Student: The target is a carboxymuconolactone decarboxylase-like domain-containing protein, with this sequence: MPLINTVKPENATGELAELYGKIEAMRGRVSNSAQIFSASPELIKQQMAFIEYYMVKQKALSMPLLASIRMLISDKNSCSYCVDFNASILINMLGWSPKDVEAIRANPNDAKLDTKEKAMLLFVLKAVRTPHDVNASDIQALRELGYNDGEILDATNHGARMSAIDIIFDTFKIEKDF

The starting minibinder is: SEKKEIKKFIKKYLEQLKKQKEQGFSPENLRFLAWLFALWVIQKFGLDEDELIKLKDFFIKGANNDEDKFEKFLN

Predicted starting complex, target first:
Amino acid sequence: MPLINTVKPENATGELAELYGKIEAMRGRVSNSAQIFSASPELIKQQMAFIEYYMVKQKALSMPLLASIRMLISDKNSCSYCVDFNASILINMLGWSPKDVEAIRANPNDAKLDTKEKAMLLFVLKAVRTPHDVNASDIQALRELGYNDGEILDATNHGARMSAIDIIFDTFKIEKDF
Amino acid sequence: SEKKEIKKFIKKYLEQLKKQKEQGFSPENLRFLAWLFALWVIQKFGLDEDELIKLKDFFIKGANNDEDKFEKFLN
Repeated sequence: MPLINTVKPENATGELAELYGKIEAMRGRVSNSAQIFSASPELIKQQMAFIEYYMVKQKALSMPLLASIRMLISDKNSCSYCVDFNASILINMLGWSPKDVEAIRANPNDAKLDTKEKAMLLFVLKAVRTPHDVNASDIQALRELGYNDGEILDATNHGARMSAIDIIFDTFKIEKDF
Repeated sequence: SEKKEIKKFIKKYLEQLKKQKEQGFSPENLRFLAWLFALWVIQKFGLDEDELIKLKDFFIKGANNDEDKFEKFLN
């Protein structure tokens, strides 16, 4: 049981029912990761817009890269829901083996990503965990690999926002539903 | 051609989804994966976000062995 009250899809009314209807129509289910925000439906709207930007509108950051960022950030933050969710994306959508997932958790350098994307992964992990250690040469290395400043900001924001979500899920004791 | 590469990529994930159905994935999980596969196609090839619902529905129908409709969705 989450530590705050959540509204199940069958009990939703008004704007919340409309938001849940959109999520179900698009994604096939209304997961606990949406329901945990149901006491404040405006936060569901914000999360929907965030997901739309990263998964639909921006094109530079691949799904394997983004799922790796999310999984490894959540691993350090001890959010098992988020770790398991993103591991399942890597395995069930992207064809990684369970051993590949274990390897990247043990050492991010073992990620099944090309050199360019692996550099971004390592940078985002550094930026989120120890931002004060980031320097101009870190940024220049990414530019030399072909990333522009918007893409660097987008990747960093993705990792930072995953940490914020991990805090919410850990605080309110989200339950696995997959 | 670009259309040929898109068809090849989509066929790969259609086969993956069929395998997962055979492995006993629930209808809800298959619909969720269909949504993720459609997102990945759109992102990989820079397609219009308006194609998302069509691609998602195509993956769901294709997993039910309606492969001839696959070519119709690719234009």

Tutor: All structures and effects here are computed from models of the complex, not measured.

Student: What happens with Q43R and L52W?

Tutor: Together they bring a large predicted loss. In the starting binder, Gln43 on helix 2 hydrogen-bonds to the backbone of target Tyr54, Leu61 and Met63, while Leu52 on helix 3 rests against target Met26. The candidate cannot be placed reliably, so crowding by either larger side chain is only a guess.

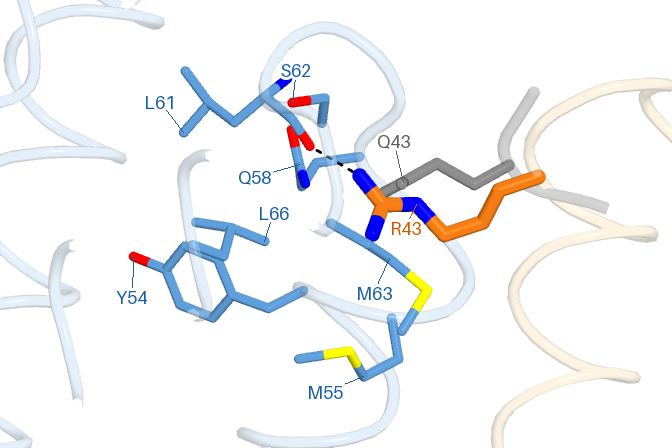
Q43R near target Tyr54, Leu61 and Met63, with the old side chain gray, the new one orange and target residues blue. In every panel, a dashed line is a polar contact in that particular model; the text goes by what most predictions agree on, which may be fewer bonds.

Student: And Q43I with E49D?

Tutor: Binding is predicted to weaken greatly, again with an uncertain placement. Isoleucine lacks the amide that makes Gln43's hydrogen bonds. That shared deficit suggests glutamine matters, though neither candidate changes it alone. The starting design stays the baseline.

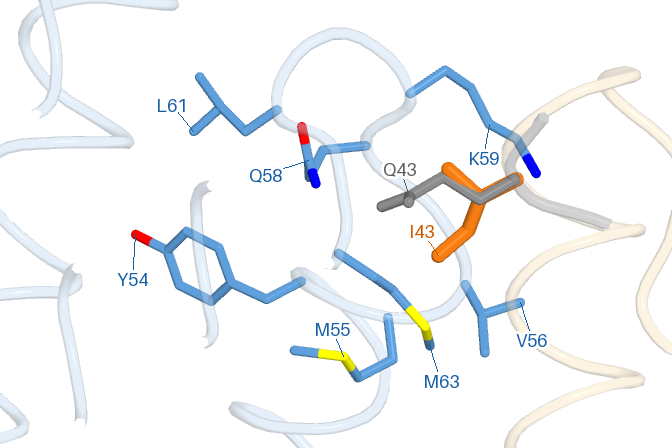
Q43I, laid onto the earlier design's pose, near target Tyr54, Leu61 and Met63.

Student: What does L39A do?

Tutor: It is predicted to strengthen binding and becomes the baseline. On helix 2, Leu39 touches target Met55 and Met63; alanine keeps only Met55. However, binder Trp35, Ile42 and Glu49 now reach target Met55, Val56 and Lys57 respectively. Removing bulk may let the helices settle closer.

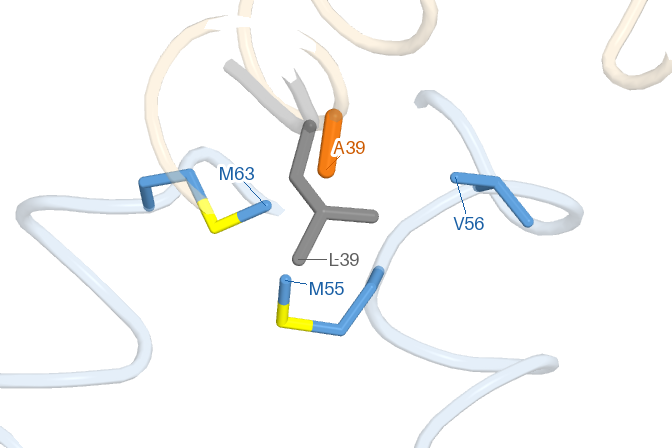
L39A beside target Met55, Val56 and Met63.

Student: How about N29E, E49W and I53Y?

Tutor: The result is a large predicted loss. Binder position 29 gives up its hydrogen bond to target Arg29, despite gaining a complementary charge. On helix 3, Tyr53 loses isoleucine's hold on target Met26, and Trp49 trades contact with target Lys57 for Glu52, which it hydrogen-bonds. Any of the three could be responsible.

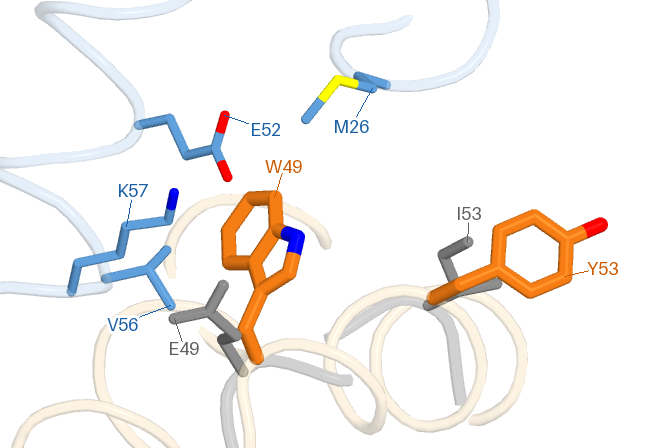
E49W and I53Y with target Met26, Glu52, Val56 and Lys57.

Student: What about Q16R, E49D and K56Y?

Tutor: Predicted binding is essentially unchanged, so the baseline stays. On helix 1, Arg16 bonds to the backbone of target Met93 instead of Asn92. Binder Asp49 forms a salt bridge with target Lys59, and Tyr56 moves a backbone hydrogen bond from target Ala25 to Met26. Contacts lost at target Arg27 and Arg29 may offset any benefit.

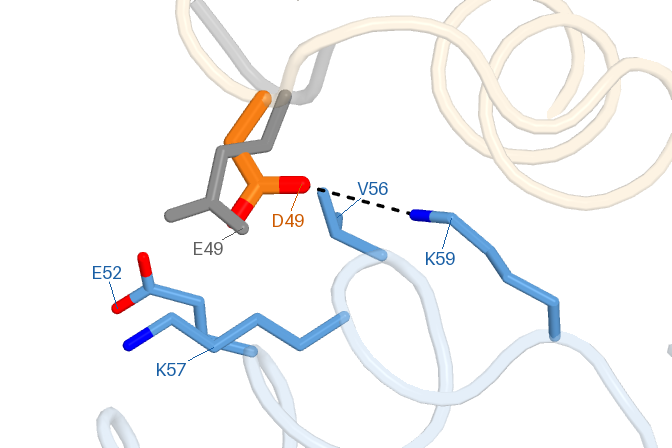
E49D among target Glu52, Val56, Lys57 and Lys59.

Student: And Q16R paired with W40Y?

Tutor: That pair gives a predicted gain and is carried forward. Arg16 again reaches the backbone of target Met93. On helix 2, Tyr40 keeps tryptophan's contacts with target Met63, Pro64 and Met93 and adds Leu94. The smaller ring may fit this nonpolar patch better, but neither substitution is isolated.

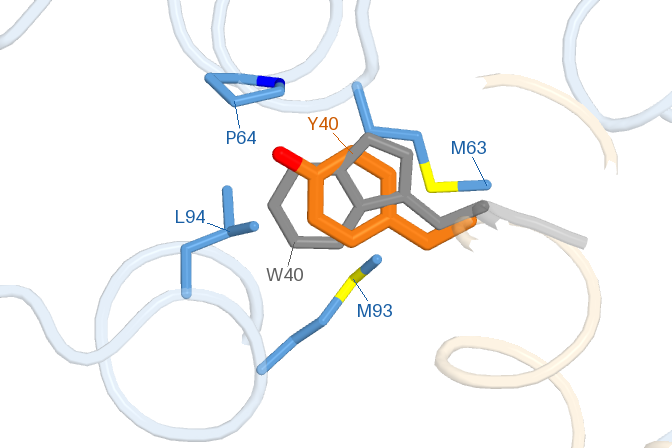
W40Y against target Met63, Pro64, Met93 and Leu94.

Student: What comes of Y13H, W35Y and F37A?

Tutor: They are predicted to strengthen binding, and all three enter the baseline. On helix 1, His13 lies against target Met93, which tyrosine only grazed. On helix 2, Ala37 still touches that methionine, while Tyr35 keeps target Met26 and Arg27 but releases Ile51 and Met55. Binder Leu36 gains target Ile89, and Arg16 shifts its bond to target Asn92. Smaller side chains may allow a snugger fit, though the credit cannot be divided.

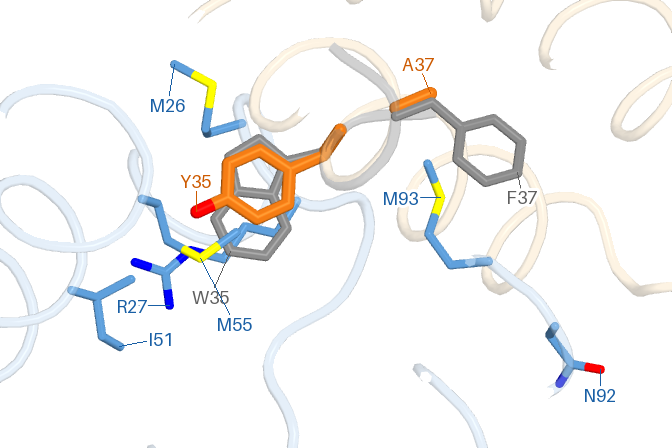
W35Y and F37A with target Met26, Arg27, Ile51, Met55, Asn92 and Met93.

Student: What is the effect of R31H?

Tutor: There is no appreciable predicted change, and Arg31 stays. Early in helix 2, it hydrogen-bonds to the backbone of target Gly28; histidine bonds to that of Ala25 and Met26 instead. The exchange appears to be an even one.

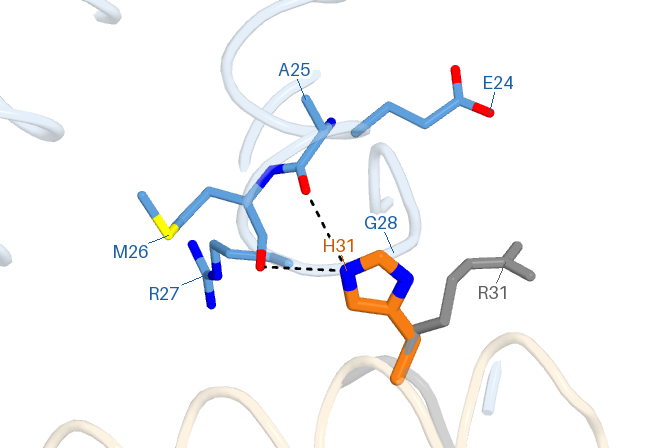
R31H beside the target stretch from Glu24 to Gly28.

Student: And F25A with F32D?

Tutor: These are predicted to weaken binding. In the binder's loop, Ala25 loses phenylalanine's contact with target Asn92. On helix 2, Asp32 gains a salt bridge to target Arg27 but gives up contact with Phe85. The charge pair apparently cannot make up for removing both rings.

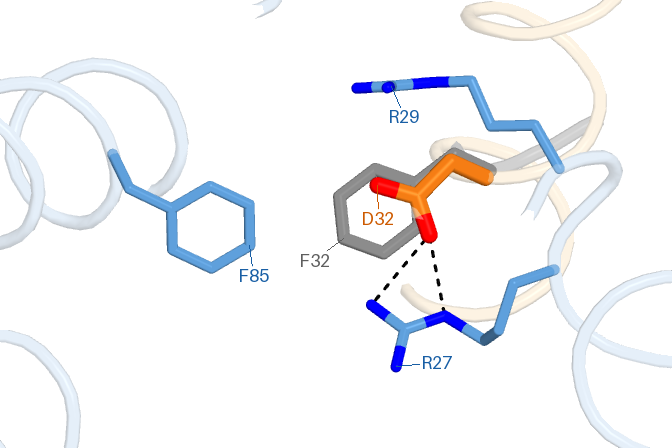
F32D near target Arg27, Arg29 and Phe85.

Student: How do E28K, D57Q and D68S fare?

Tutor: Predicted binding holds level, and none is kept. Binder position 28, on helix 2, touches target Arg29 with either charge. Positions 57 and 68, on helices 3 and 4, make no lasting contact before or after.

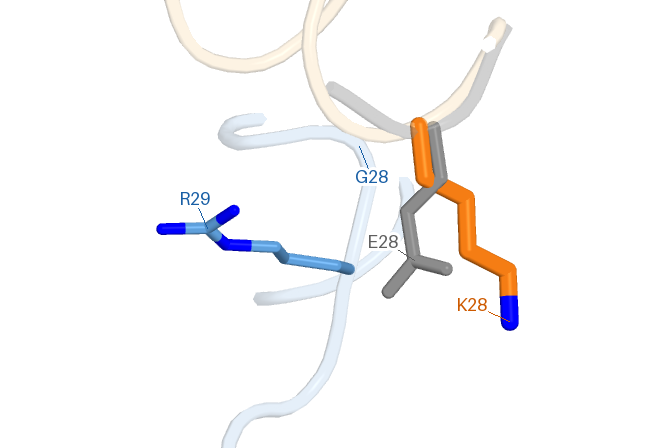
E28K beside target Gly28 and Arg29.

Student: And E28K alone?

Tutor: Again the prediction hardly moves, so Glu28 remains. Lysine might be expected to repel target Arg29, yet the contact persists, suggesting that charge matters little here.

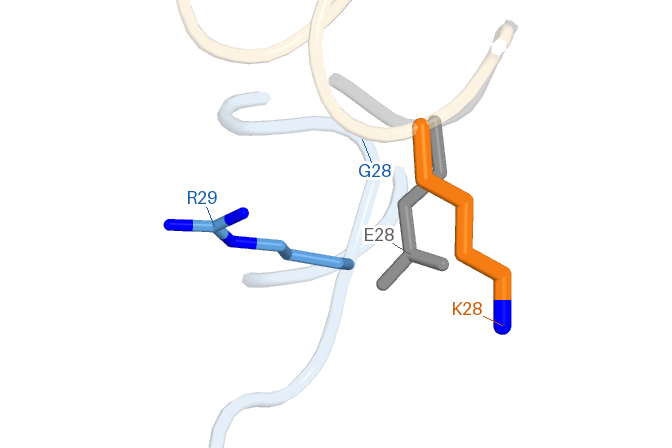
E28K on its own, with target Gly28 and Arg29.

Student: What does Y35E do?

Tutor: It causes a large predicted loss. Binder Glu35 still touches target Met26 and Arg27, even forming a salt bridge with the arginine. But binder Arg31 and Phe32 lose their hydrogen bonds to the nearby target backbone, and Ile42 leaves target Val56. A ring probably covers this partly nonpolar site better than a carboxylate, which is costly to shield from water.

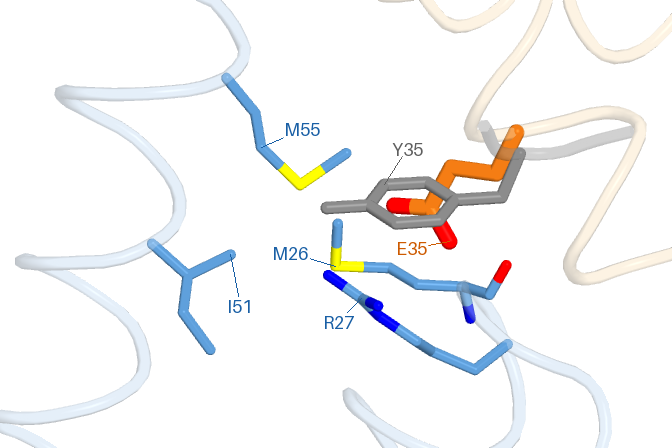
Y35E among target Met26, Arg27, Ile51 and Met55.

Student: What about D50K?

Tutor: It is predicted to be neutral and is not adopted. Neither side chain at this helix 3 position engages the target, which likely explains the indifference.

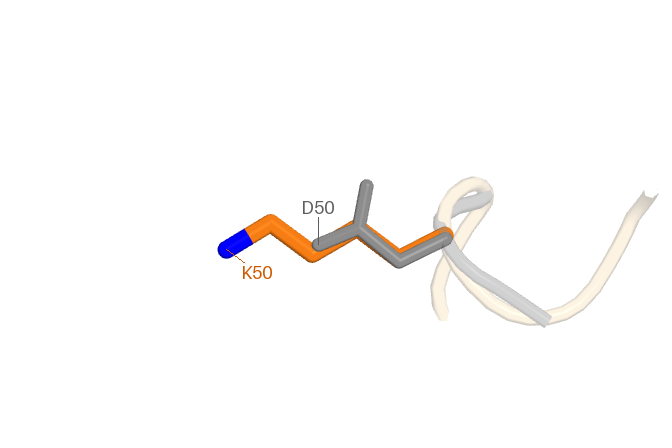
D50K, with no target residue close enough to be drawn.

Student: And R31H, E49D and I53P together?

Tutor: Binding is predicted to weaken sharply. Binder His31 makes no hydrogen bond this time, Asp49 pairs with target Lys59, and Pro53 loses target Met26. Farther off, binder Arg16, Gln20 and Phe25 lose interactions with target Asn92. Proline is the main suspect, since it disrupts helices and the other substitutions appear in neutral candidates, but it is not tested alone.

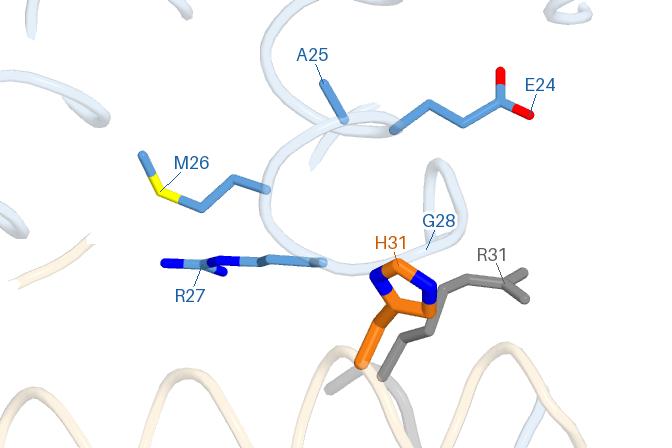
R31H alongside target Glu24 through Gly28.

Student: What happens with A37F, A39L and I42Y?

Tutor: They produce a predicted loss. Along helix 2, Phe37 still touches target Met93, Leu39 regains target Met63, and Tyr42 adds contact with target Lys59 and a bond to the backbone of Val56. Yet binder His13 and Arg16 lose their contacts around target Asn92 and Met93. The added bulk may hold helix 1 away, and it also reverses the favorable L39A.

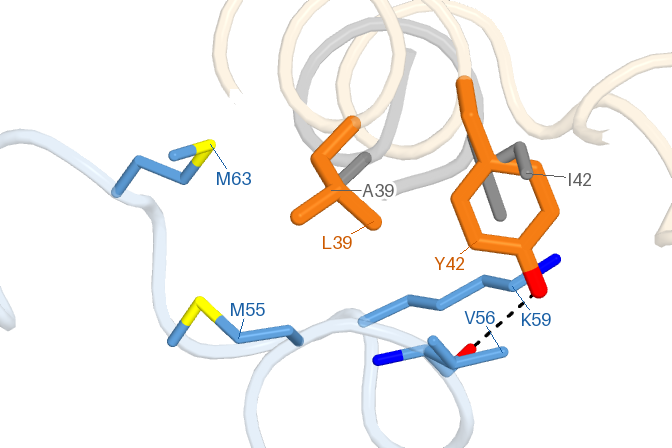
I42Y and A39L near target Met55, Val56, Lys59 and Met63.

Student: Which design comes out best overall?

Tutor: The one combining Y13H, Q16R, W35Y, F37A, L39A and W40Y. It shows a large predicted gain over the start, with a confidently modelled interface.

Its sequence is: SEKKEIKKFIKKHLERLKKQKEQGFSPENLRFLAYLAAAYVIQKFGLDEDELIKLKDFFIKGANNDEDKFEKFLN

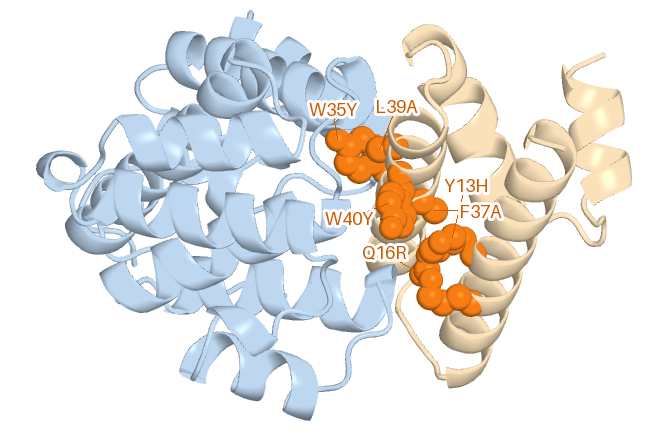
The final complex, with the target pale blue, the binder pale orange and side chains that differ from the start as orange spheres.

Student: So what does this target want from a binder?

Tutor: The predictions favor an interface carried by helix 2, with aromatic rings at binder positions 32, 35 and 40 covering target Phe85, Met26 and the Met63 and Met93 patch respectively. They favor alanine at 39, and possibly 37, with glutamine at 43 bonding to the target backbone. On the flanks, binder His13, Arg16, Gln20 and Phe25 meet target Asn92 and Met93, while nonpolar Leu52 and Ile53 cover target Met26. The clearest single-substitution evidence supports a small residue at 39 and tyrosine over glutamate at 35.

Charge at binder positions 28 and 50 seems unimportant. The predictions argue against trading contacting rings for acids, even to gain a salt bridge, and more tentatively against replacing Gln43, restoring bulk in the middle of helix 2, or putting proline or tyrosine at 53.